Target, ribosomal protein L17 (50S subunit) from Candidatus Moranbacteria: MQHLNKTKEFGRKKNQRSALWKTMLGSLIMYEKITTTETKAKELKIRIDKIINKAKKADKASKRINIIRDLKKDLPAMAVKKITGEFLKKFDRRVSGYARVIKLAPRKSDNARMATIEFV

Starting binder, a nanobody (VHH): QVQLAETGGGLVQPGGARTLSCAASESIFVFFNIGWYRQAPGKPRELVAEIDTLGSTNYGDSLKGRFTISRDNAANTVNLQMNNLAPEDTALYYCNARHPLRPGELDYWGQGTQVTVSS

Structure prediction before any mutation:
């Protein structure tokens, strides 16, 4: 989903893709490990780094409300609560690379390249 | 502790209609594909309908458009509207929830609700 230059006709497809990414990022946070295509897993790795780095800024009380509001654009409310709470301490020693992608055998139905993404 | 709760079963006359409802916890409703399966005595369990978190639906082959699955986001329920019921629709109907990104690991079944269509 890297080309969004036809927004007028694909506005509903853009909304569906945004909702899909929101649900996938939420699932990664809530269940800490998910399986999807390798392409989606690699994109999730990039996006989760941005999410966690943004969440770390919520440690400053002056920015917390705005950061939580902004995170709710990208994540379900349950996932925002988790990533801005105790779970965030897991990442205190890192500034990037919060998740890893592990390649799996191709899916039998369509031979798709599959991968697991999980937190390090 | 209860992840899925089915309601709406009972006795129905041929040609009648009935709505089954599956109440899900918020975490199941938000992240899982939810569906209805049925099992008649002596037959294998079969897919009736399923709906993903975005509202995309998939129906079992034999239903001839008589059944409709939908999400009620306000109530956290997945509903199965069944129309023009016939005796062959008599079965135990189960709600199922599967996490699409944790295959084989996060899979929940309700206890089932009986639908009986009088012959």
């Amino acid at each position: 989903m890297q080309h969004l230059n036809k927004t007028k006709e694909f506005g509903r497809k853009k909304n569906q893709r945004s909702a899909l990414w929101k649900t996938m990022l939420g699932s990664l946070i809530m269940y800490e490990k998910i399986t999807t295509t390798e392409t989606k897993a690699k994109e999730l790795k990039i996006r989760i780094d941005k999410i966690i780095n943004k969440a770390k800024k919520a440690d400053k009380a002056s920015k917390r409300i705005n950061i939580i509001r902004d995170l709710k654009k990208d994540l379900p409310a349950m996932a925002v609560k988790k990533i801005t709470g105790e779970f965030l301490k897991k990442f205190d020693r890192r500034v990037s690379g919060y998740a890893r992608v592990i390649k799996l055998a191709p899916r039998k139905s369509d031979n798709a390249r599959m991968a697991t993404i999980e937190f390090v | 502790q209860v992840q899925l709760a089915e309601t709406g079963g009972g006795l129905v006359q041929p040609g009648g209609a009935r709505t089954l409802s599956c109440a899900a916890s918020e975490s199941i409703f938000v992240f899982f594909n939810i569906g209805w399966y049925r099992q008649a005595p002596g037959k294998p369990r079969e897919l009736v309908a399923e709906i993903d978190t975005l509202g995309s639906t998939n129906y079992g082959d034999s239903l001839k458009g008589r059944f409709t699955i939908s999400r009620d986001n306000a109530a956290n329920t997945v509903n199965l509207q069944m129309n023009n019921l016939a005796p062959e629709d008599t079965a135990l109907y189960y709600c199922n929830a599967r996490h699409p990104l944790r295959p084989g690991e996060l899979d929940y079944w309700g206890q089932g609700t009986q639908v009986t269509v009088s012959s």

The site combines a helical stretch of the target from Ala19 to Tyr31, a strand from Lys33 to Thr36, and nearby Pro76 and Met78. The binder's CDR1 lies against the helix and the Pro76/Met78 patch, CDR2 reaches target Ala19, and CDR3 meets both helix and strand. Numbering is sequential along each chain, not an antibody scheme. None of these binders has been made or tested, so every structure and binding effect is a prediction.

Following p.Ser27Trp, the complex shows essentially unchanged predicted binding. In CDR1, the serine touches only target Met78, while tryptophan also reaches target Met30 and Tyr31 and hydrogen bonds to the latter. Neighbouring contacts reshuffle, though: binder Phe31 and Leu106 leave that tyrosine, and binder Arg102 loses a hydrogen bond to its backbone. Gains and losses plausibly cancel, and the starting binder remains the current lead.

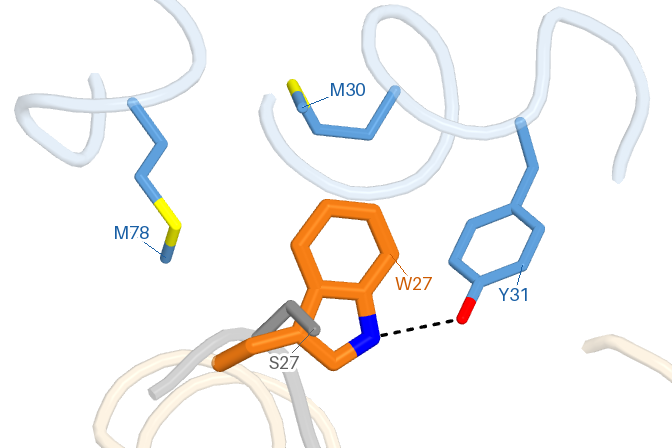
Binder p.Ser27Trp beside target Met30, Tyr31 and Met78, with the old side chain gray, the new one orange and target residues blue. Here and below, any dashes link polar atoms that lie close in one sampled model; the description keeps to bonds found in a majority of the models.

Here p.Thr53Val is examined, and predicted binding is enhanced by it. This CDR2 threonine only grazes target Thr23, whereas valine packs against it. Swapping a hydroxyl for a methyl keeps the branched shape and probably makes the side chain easier to bury. Binder Val30 and Phe31 also pick up target Met78, and binder Arg102 settles against target Tyr31. This mutant becomes the current lead.

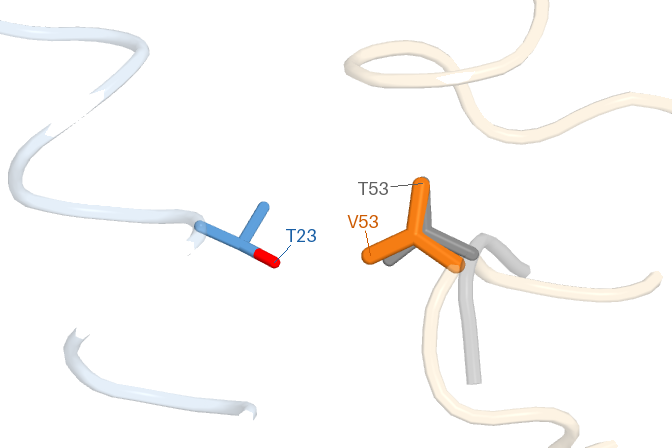
Binder p.Thr53Val beside target Thr23.

Taken alone, p.Leu54Tyr is expected to bind much less tightly than the current lead. The CDR2 leucine rests on target Ala19 and Leu20, and tyrosine keeps both and adds target Thr23. However, the contacts with target Met78 and Tyr31 that arrived with binder Val53 disappear. The larger ring may be nudging the whole binder out of position, so leucine stays.

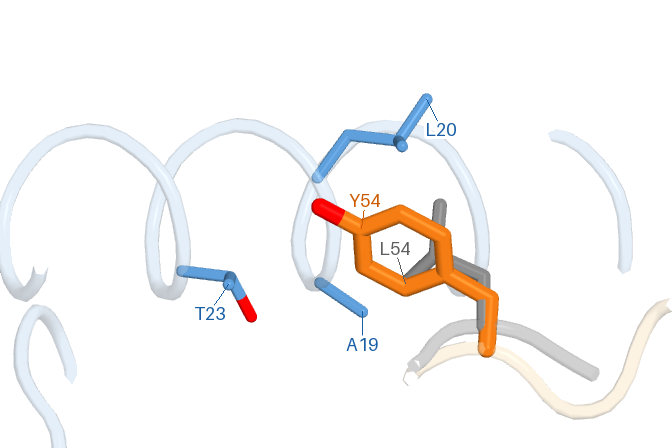
Binder p.Leu54Tyr with target Ala19, Leu20 and Thr23.

Applied to this binder, p.Phe31Ser is predicted to be highly detrimental. The CDR1 phenylalanine nestles among target Gly26, Ser27, Met30, Tyr31, Pro76 and Met78, where the glycine's lack of a side chain leaves room for a ring. With serine, no reliable bound arrangement emerges. A small polar group presumably cannot replace that much nonpolar packing.

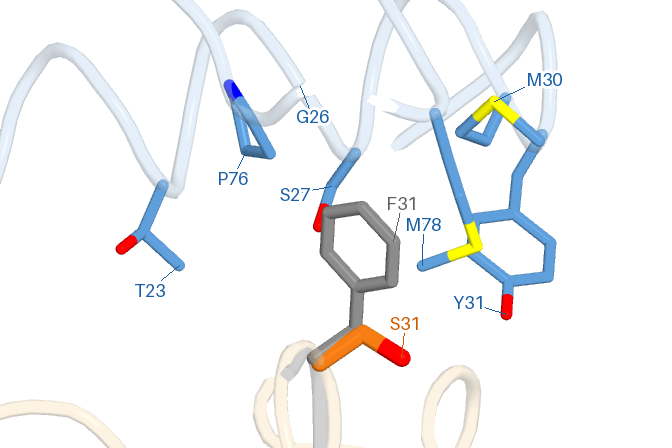
Binder p.Phe31Ser, laid onto the earlier pose, with target Gly26, Ser27, Met30, Tyr31, Pro76 and Met78.

So here's the deal with p.Phe31Tyr: it is predicted to bind far worse. The ring is retained, yet the mutant cannot be placed on the target with any confidence. My inference is that the recess around target Gly26 and Met30 has either no room or no partner for the added hydroxyl.

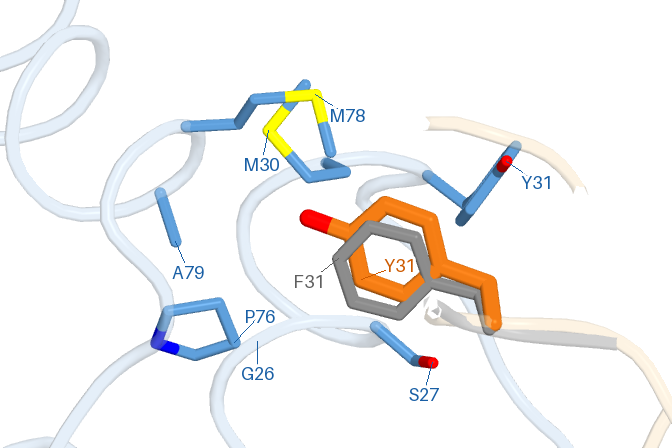
Binder p.Phe31Tyr, superimposed on the earlier pose, near target Gly26, Met30, Tyr31 and Pro76.

Following p.Pro103Gly, the modelled complex shows impaired binding. The CDR3 proline sits against target Thr35, while glycine makes no lasting contact. Binder Arg102 also slips off target Tyr31, and binder Val30 off target Met78. Proline restricts the backbone and glycine frees it, so the loop may lose shape as well as packing. The current lead keeps its proline.

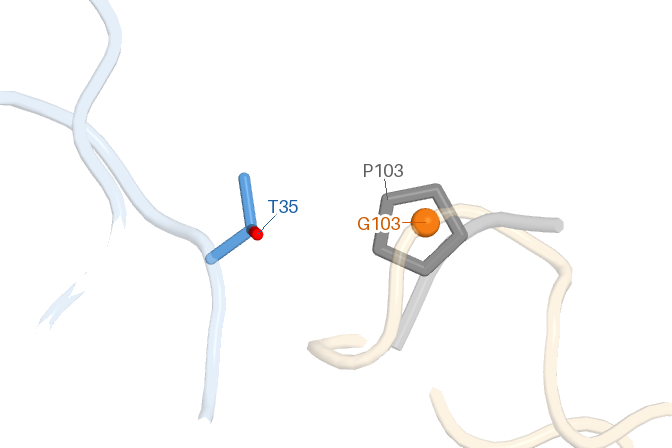
Binder p.Pro103Gly next to target Thr35.

Here p.His99Met is examined, and it diminishes predicted binding. In the current lead, this CDR3 histidine packs against target Tyr31. Methionine touches both that tyrosine and target Ser27, but binder Val30 and Phe31 lose target Met78, and binder Arg102 loses the tyrosine. A flat, polar ring may organize this area better than a flexible chain does, and histidine stays.

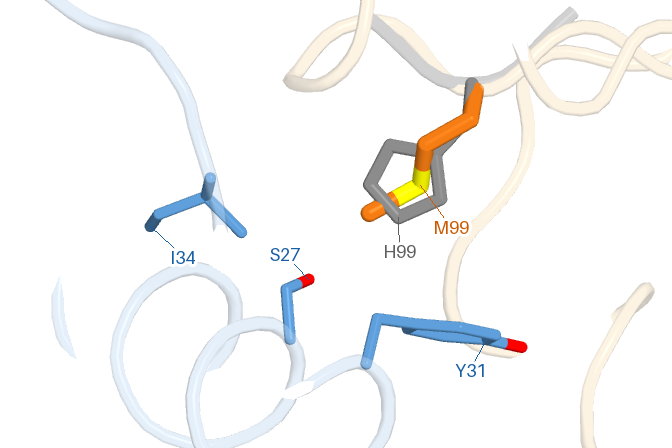
Binder p.His99Met with target Ser27, Tyr31 and Ile34.

On its own, p.Leu101Glu is expected to bind about as tightly as the current lead. This CDR3 leucine lies on target Met24 and Ile34 and forms a backbone-to-backbone hydrogen bond with target Thr35. Glutamate preserves all of that and also packs against Thr35. Its methylenes probably stand in for leucine, and the hydrogen bond needs no particular side chain. It is not carried forward.

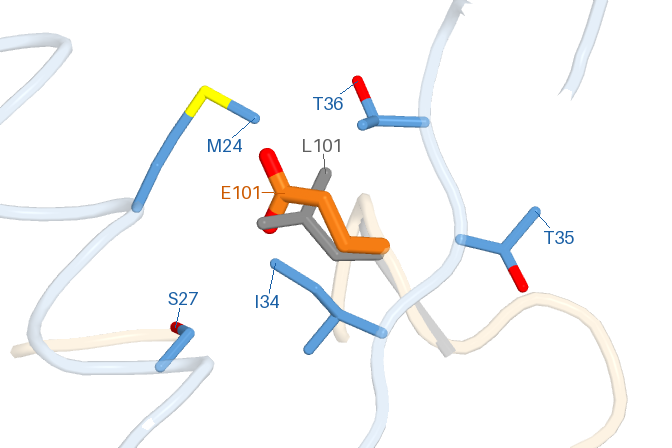
Binder p.Leu101Glu with target Met24, Ile34 and Thr35.

Applied to this binder, p.Asn33Thr is predicted to be beneficial. Neither asparagine nor threonine at this CDR1 position touches the target consistently, so the contacts don't explain the result. Threonine favors extended backbone conformations and might steady the base of the loop, but that is a guess. The current lead now carries Val53 and Thr33.

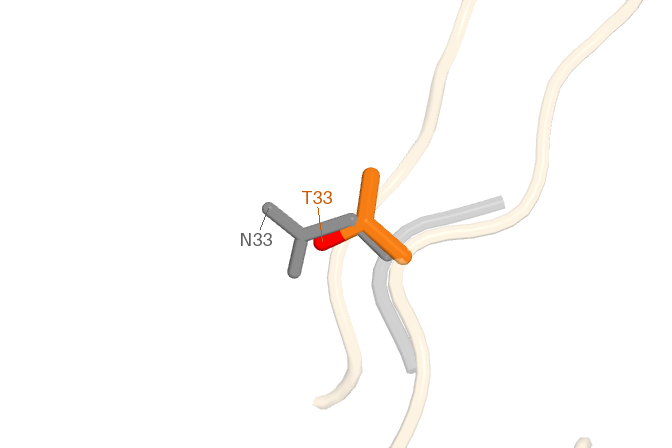
Binder p.Asn33Thr, with no target residue close enough to be drawn.

The deal with p.Phe32Tyr is that predicted binding stays about the same. Both rings only brush target Tyr31 from CDR1, so the added hydroxyl seems to have little to offer. Binder Arg102 loses its hydrogen bond to the backbone of target Lys33, with no evident net cost. The current lead is unchanged.

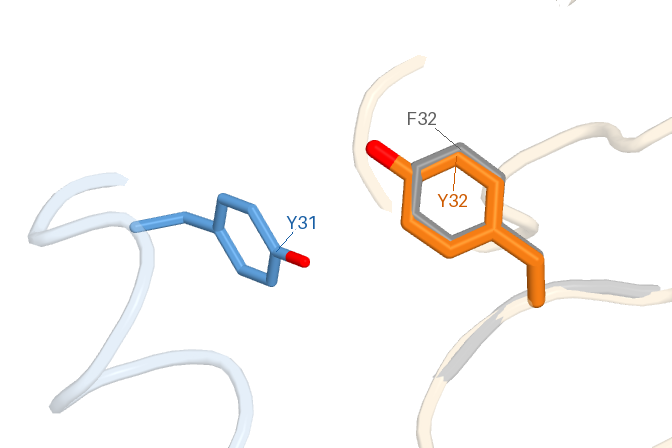
Binder p.Phe32Tyr beside target Tyr31.

Following p.Phe31Trp, predicted binding is severely impaired. The packing that phenylalanine makes with target Gly26, Ser27, Met30, Tyr31 and Pro76 gives way to no dependable binding mode. Tryptophan is aromatic and largely nonpolar, but its fused rings are probably too large for this recess.

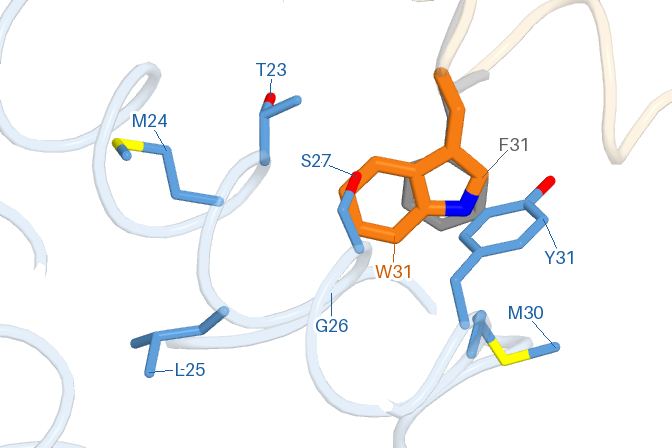
Binder p.Phe31Trp, placed on the earlier pose, with target Gly26, Ser27, Met30 and Tyr31.

Here p.Arg102Asn is examined, and computed binding is greatly diminished. This CDR3 arginine lies against target Tyr31 and hydrogen bonds to the backbone of target Lys33. With asparagine, the binder's position becomes too uncertain to describe. An amide can donate hydrogen bonds too, but it probably lacks the reach to do both jobs, and the positive charge is gone. Arginine stays.

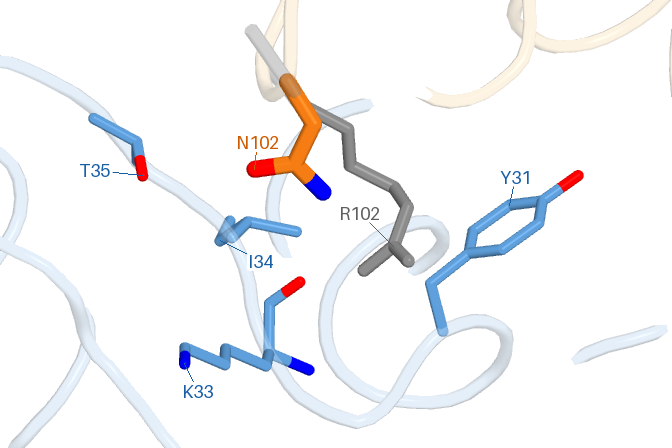
Binder p.Arg102Asn, laid onto the earlier pose, with target Tyr31, Lys33, Ile34 and Thr35.

Taken alone, p.Phe31Met is expected to bind far less tightly than the current lead. Methionine is nonpolar and flexible, yet no convincing complex replaces the one in which phenylalanine spans the target helix and Pro76. Hydrophobicity alone appears insufficient, and the flat, rigid ring probably matters.

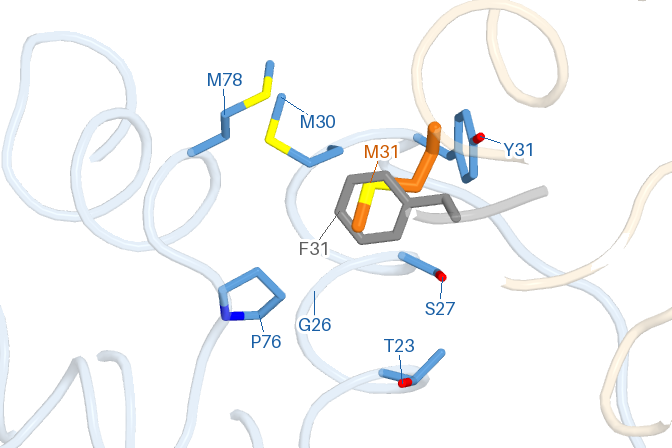
Binder p.Phe31Met with target Gly26, Ser27, Met30, Tyr31 and Pro76.

Applied to this binder, p.Leu101Tyr is predicted to be detrimental. Tyrosine keeps leucine's packing on target Met24 and Ile34 and the backbone hydrogen bond to target Thr35, so the contacts give no clear reason. A bulky ring may fit less comfortably between helix and strand than leucine or glutamate does. It is dropped.

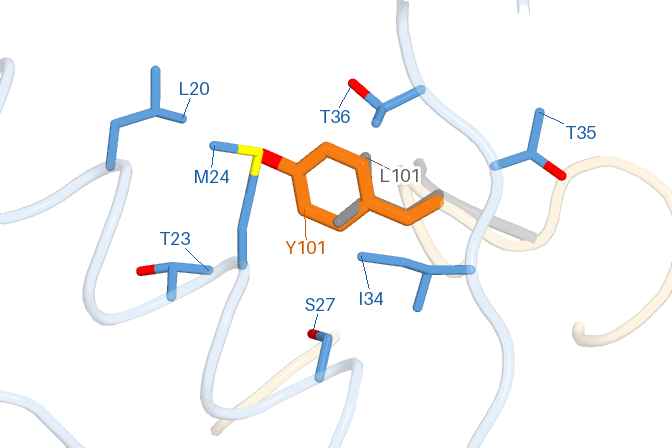
Binder p.Leu101Tyr with target Met24, Ile34 and Thr35.

Here's the deal with p.Phe31Tyr, this time with binder Thr33 in place: it is predicted to bind far worse. Phenylalanine's contacts with the target helix and Pro76 again give way to an unresolved binding mode. Seeing this in both backgrounds supports the idea that the hydroxyl itself is the problem.

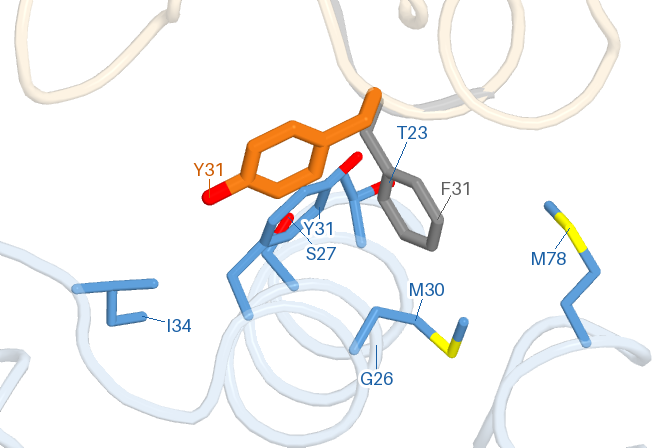
Binder p.Phe31Tyr in the Thr33 background, set on the earlier pose, with target Gly26, Ser27, Met30 and Tyr31.

Following p.Leu101Met, the modelled complex shows roughly unchanged binding. Methionine reproduces leucine's contacts with target Met24 and Ile34 and the backbone hydrogen bond to target Thr35. Together with the glutamate and tyrosine mutants, this suggests that a medium-sized, nonaromatic side chain suffices. Leucine stays in the current lead.

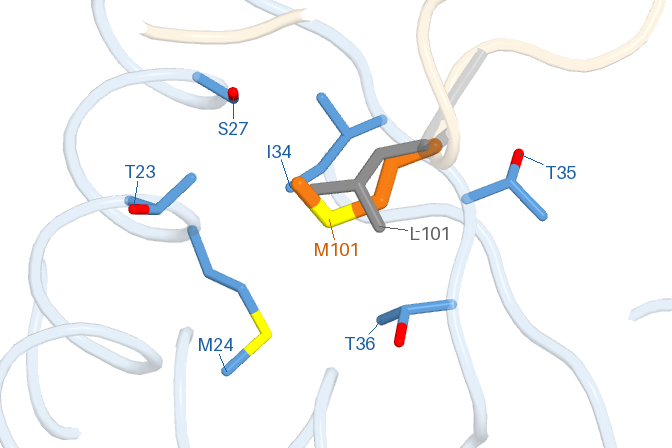
Binder p.Leu101Met with target Met24, Ile34 and Thr35.

Here p.Pro103Ser is examined, and predicted binding is sharply diminished. Serine fails to keep proline's contact with target Thr35. Binder Arg102 comes off target Tyr31 while binder Leu106 moves onto it, which suggests that CDR3 rearranges without the proline ring.

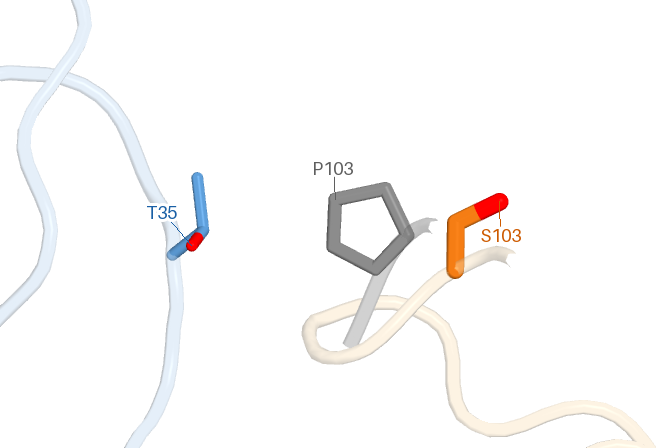
Binder p.Pro103Ser next to target Thr35.

By itself, p.Phe32Trp is expected to bind much less tightly than the current lead. Although the phenylalanine only skims target Tyr31, tryptophan leaves no trustworthy pose. Since tyrosine is tolerated, the wider indole may be disturbing the CDR1 shape that presents neighbouring binder Phe31.

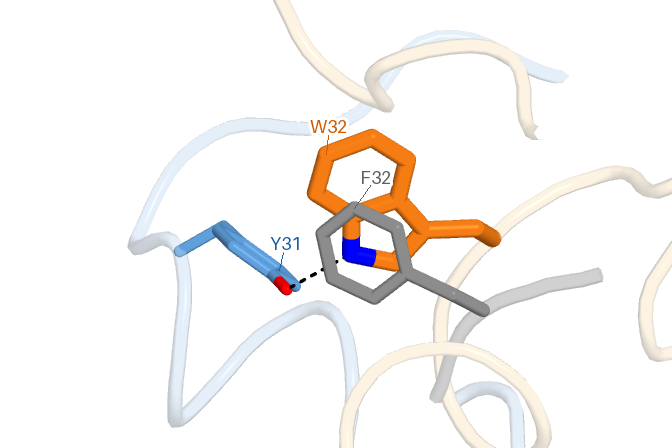
Binder p.Phe32Trp beside target Tyr31.

Applied to this binder, p.Pro103Val is predicted to be strongly detrimental. Valine is nonpolar and close to proline in size, yet it too loses target Thr35, and binder Leu106 again replaces binder Arg102 against target Tyr31. With glycine and serine also faring worse, proline's backbone constraint looks like the important property.

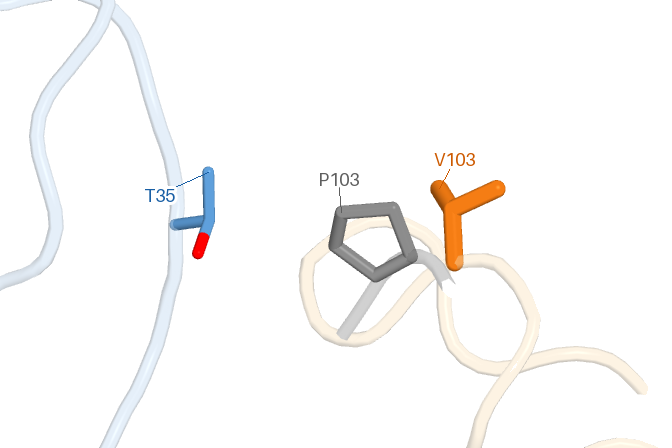
Binder p.Pro103Val next to target Thr35.

The best design overall is p.Asn33Thr + p.Thr53Val. It is predicted to bind far better than the starting binder, with moderate confidence in the modelled interface.

Final binder: QVQLAETGGGLVQPGGARTLSCAASESIFVFFTIGWYRQAPGKPRELVAEIDVLGSTNYGDSLKGRFTISRDNAANTVNLQMNNLAPEDTALYYCNARHPLRPGELDYWGQGTQVTVSS

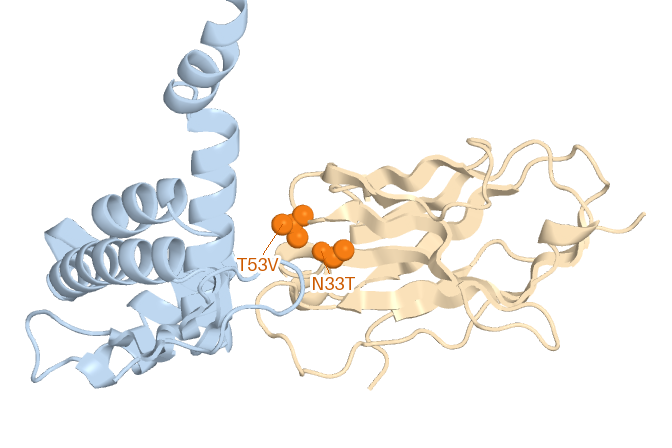
The whole final complex, with the target pale blue, the binder pale orange and the substituted side chains, Thr33 and Val53, as orange spheres.

For this target, the predictions favor a phenylalanine at binder position 31, seated among target Gly26, Ser27, Met30, Tyr31 and Pro76. In CDR3, they favor His99 against target Ser27 and Tyr31, a long Arg102 reaching target Tyr31 and the Lys33 backbone, and a rigid Pro103 against target Thr35. Binder position 101 supplies a backbone hydrogen bond to target Thr35 and packs on target Met24 and Ile34, equally well with leucine, methionine or glutamate. CDR2 does best with compact nonpolar residues, Val53 on target Thr23 and Leu54 on target Ala19 and Leu20. Threonine is preferred to asparagine at binder position 33, despite making no steady contact.

The predictions argue against replacing binder Phe31 or Pro103, shortening Arg102 to asparagine, or putting methionine at 99, tyrosine at 54 or 101, or tryptophan at 32. Extra bulk at binder positions 27 and 54 touches more of the target without improving predicted binding, so judge a substitution by what happens across the whole interface.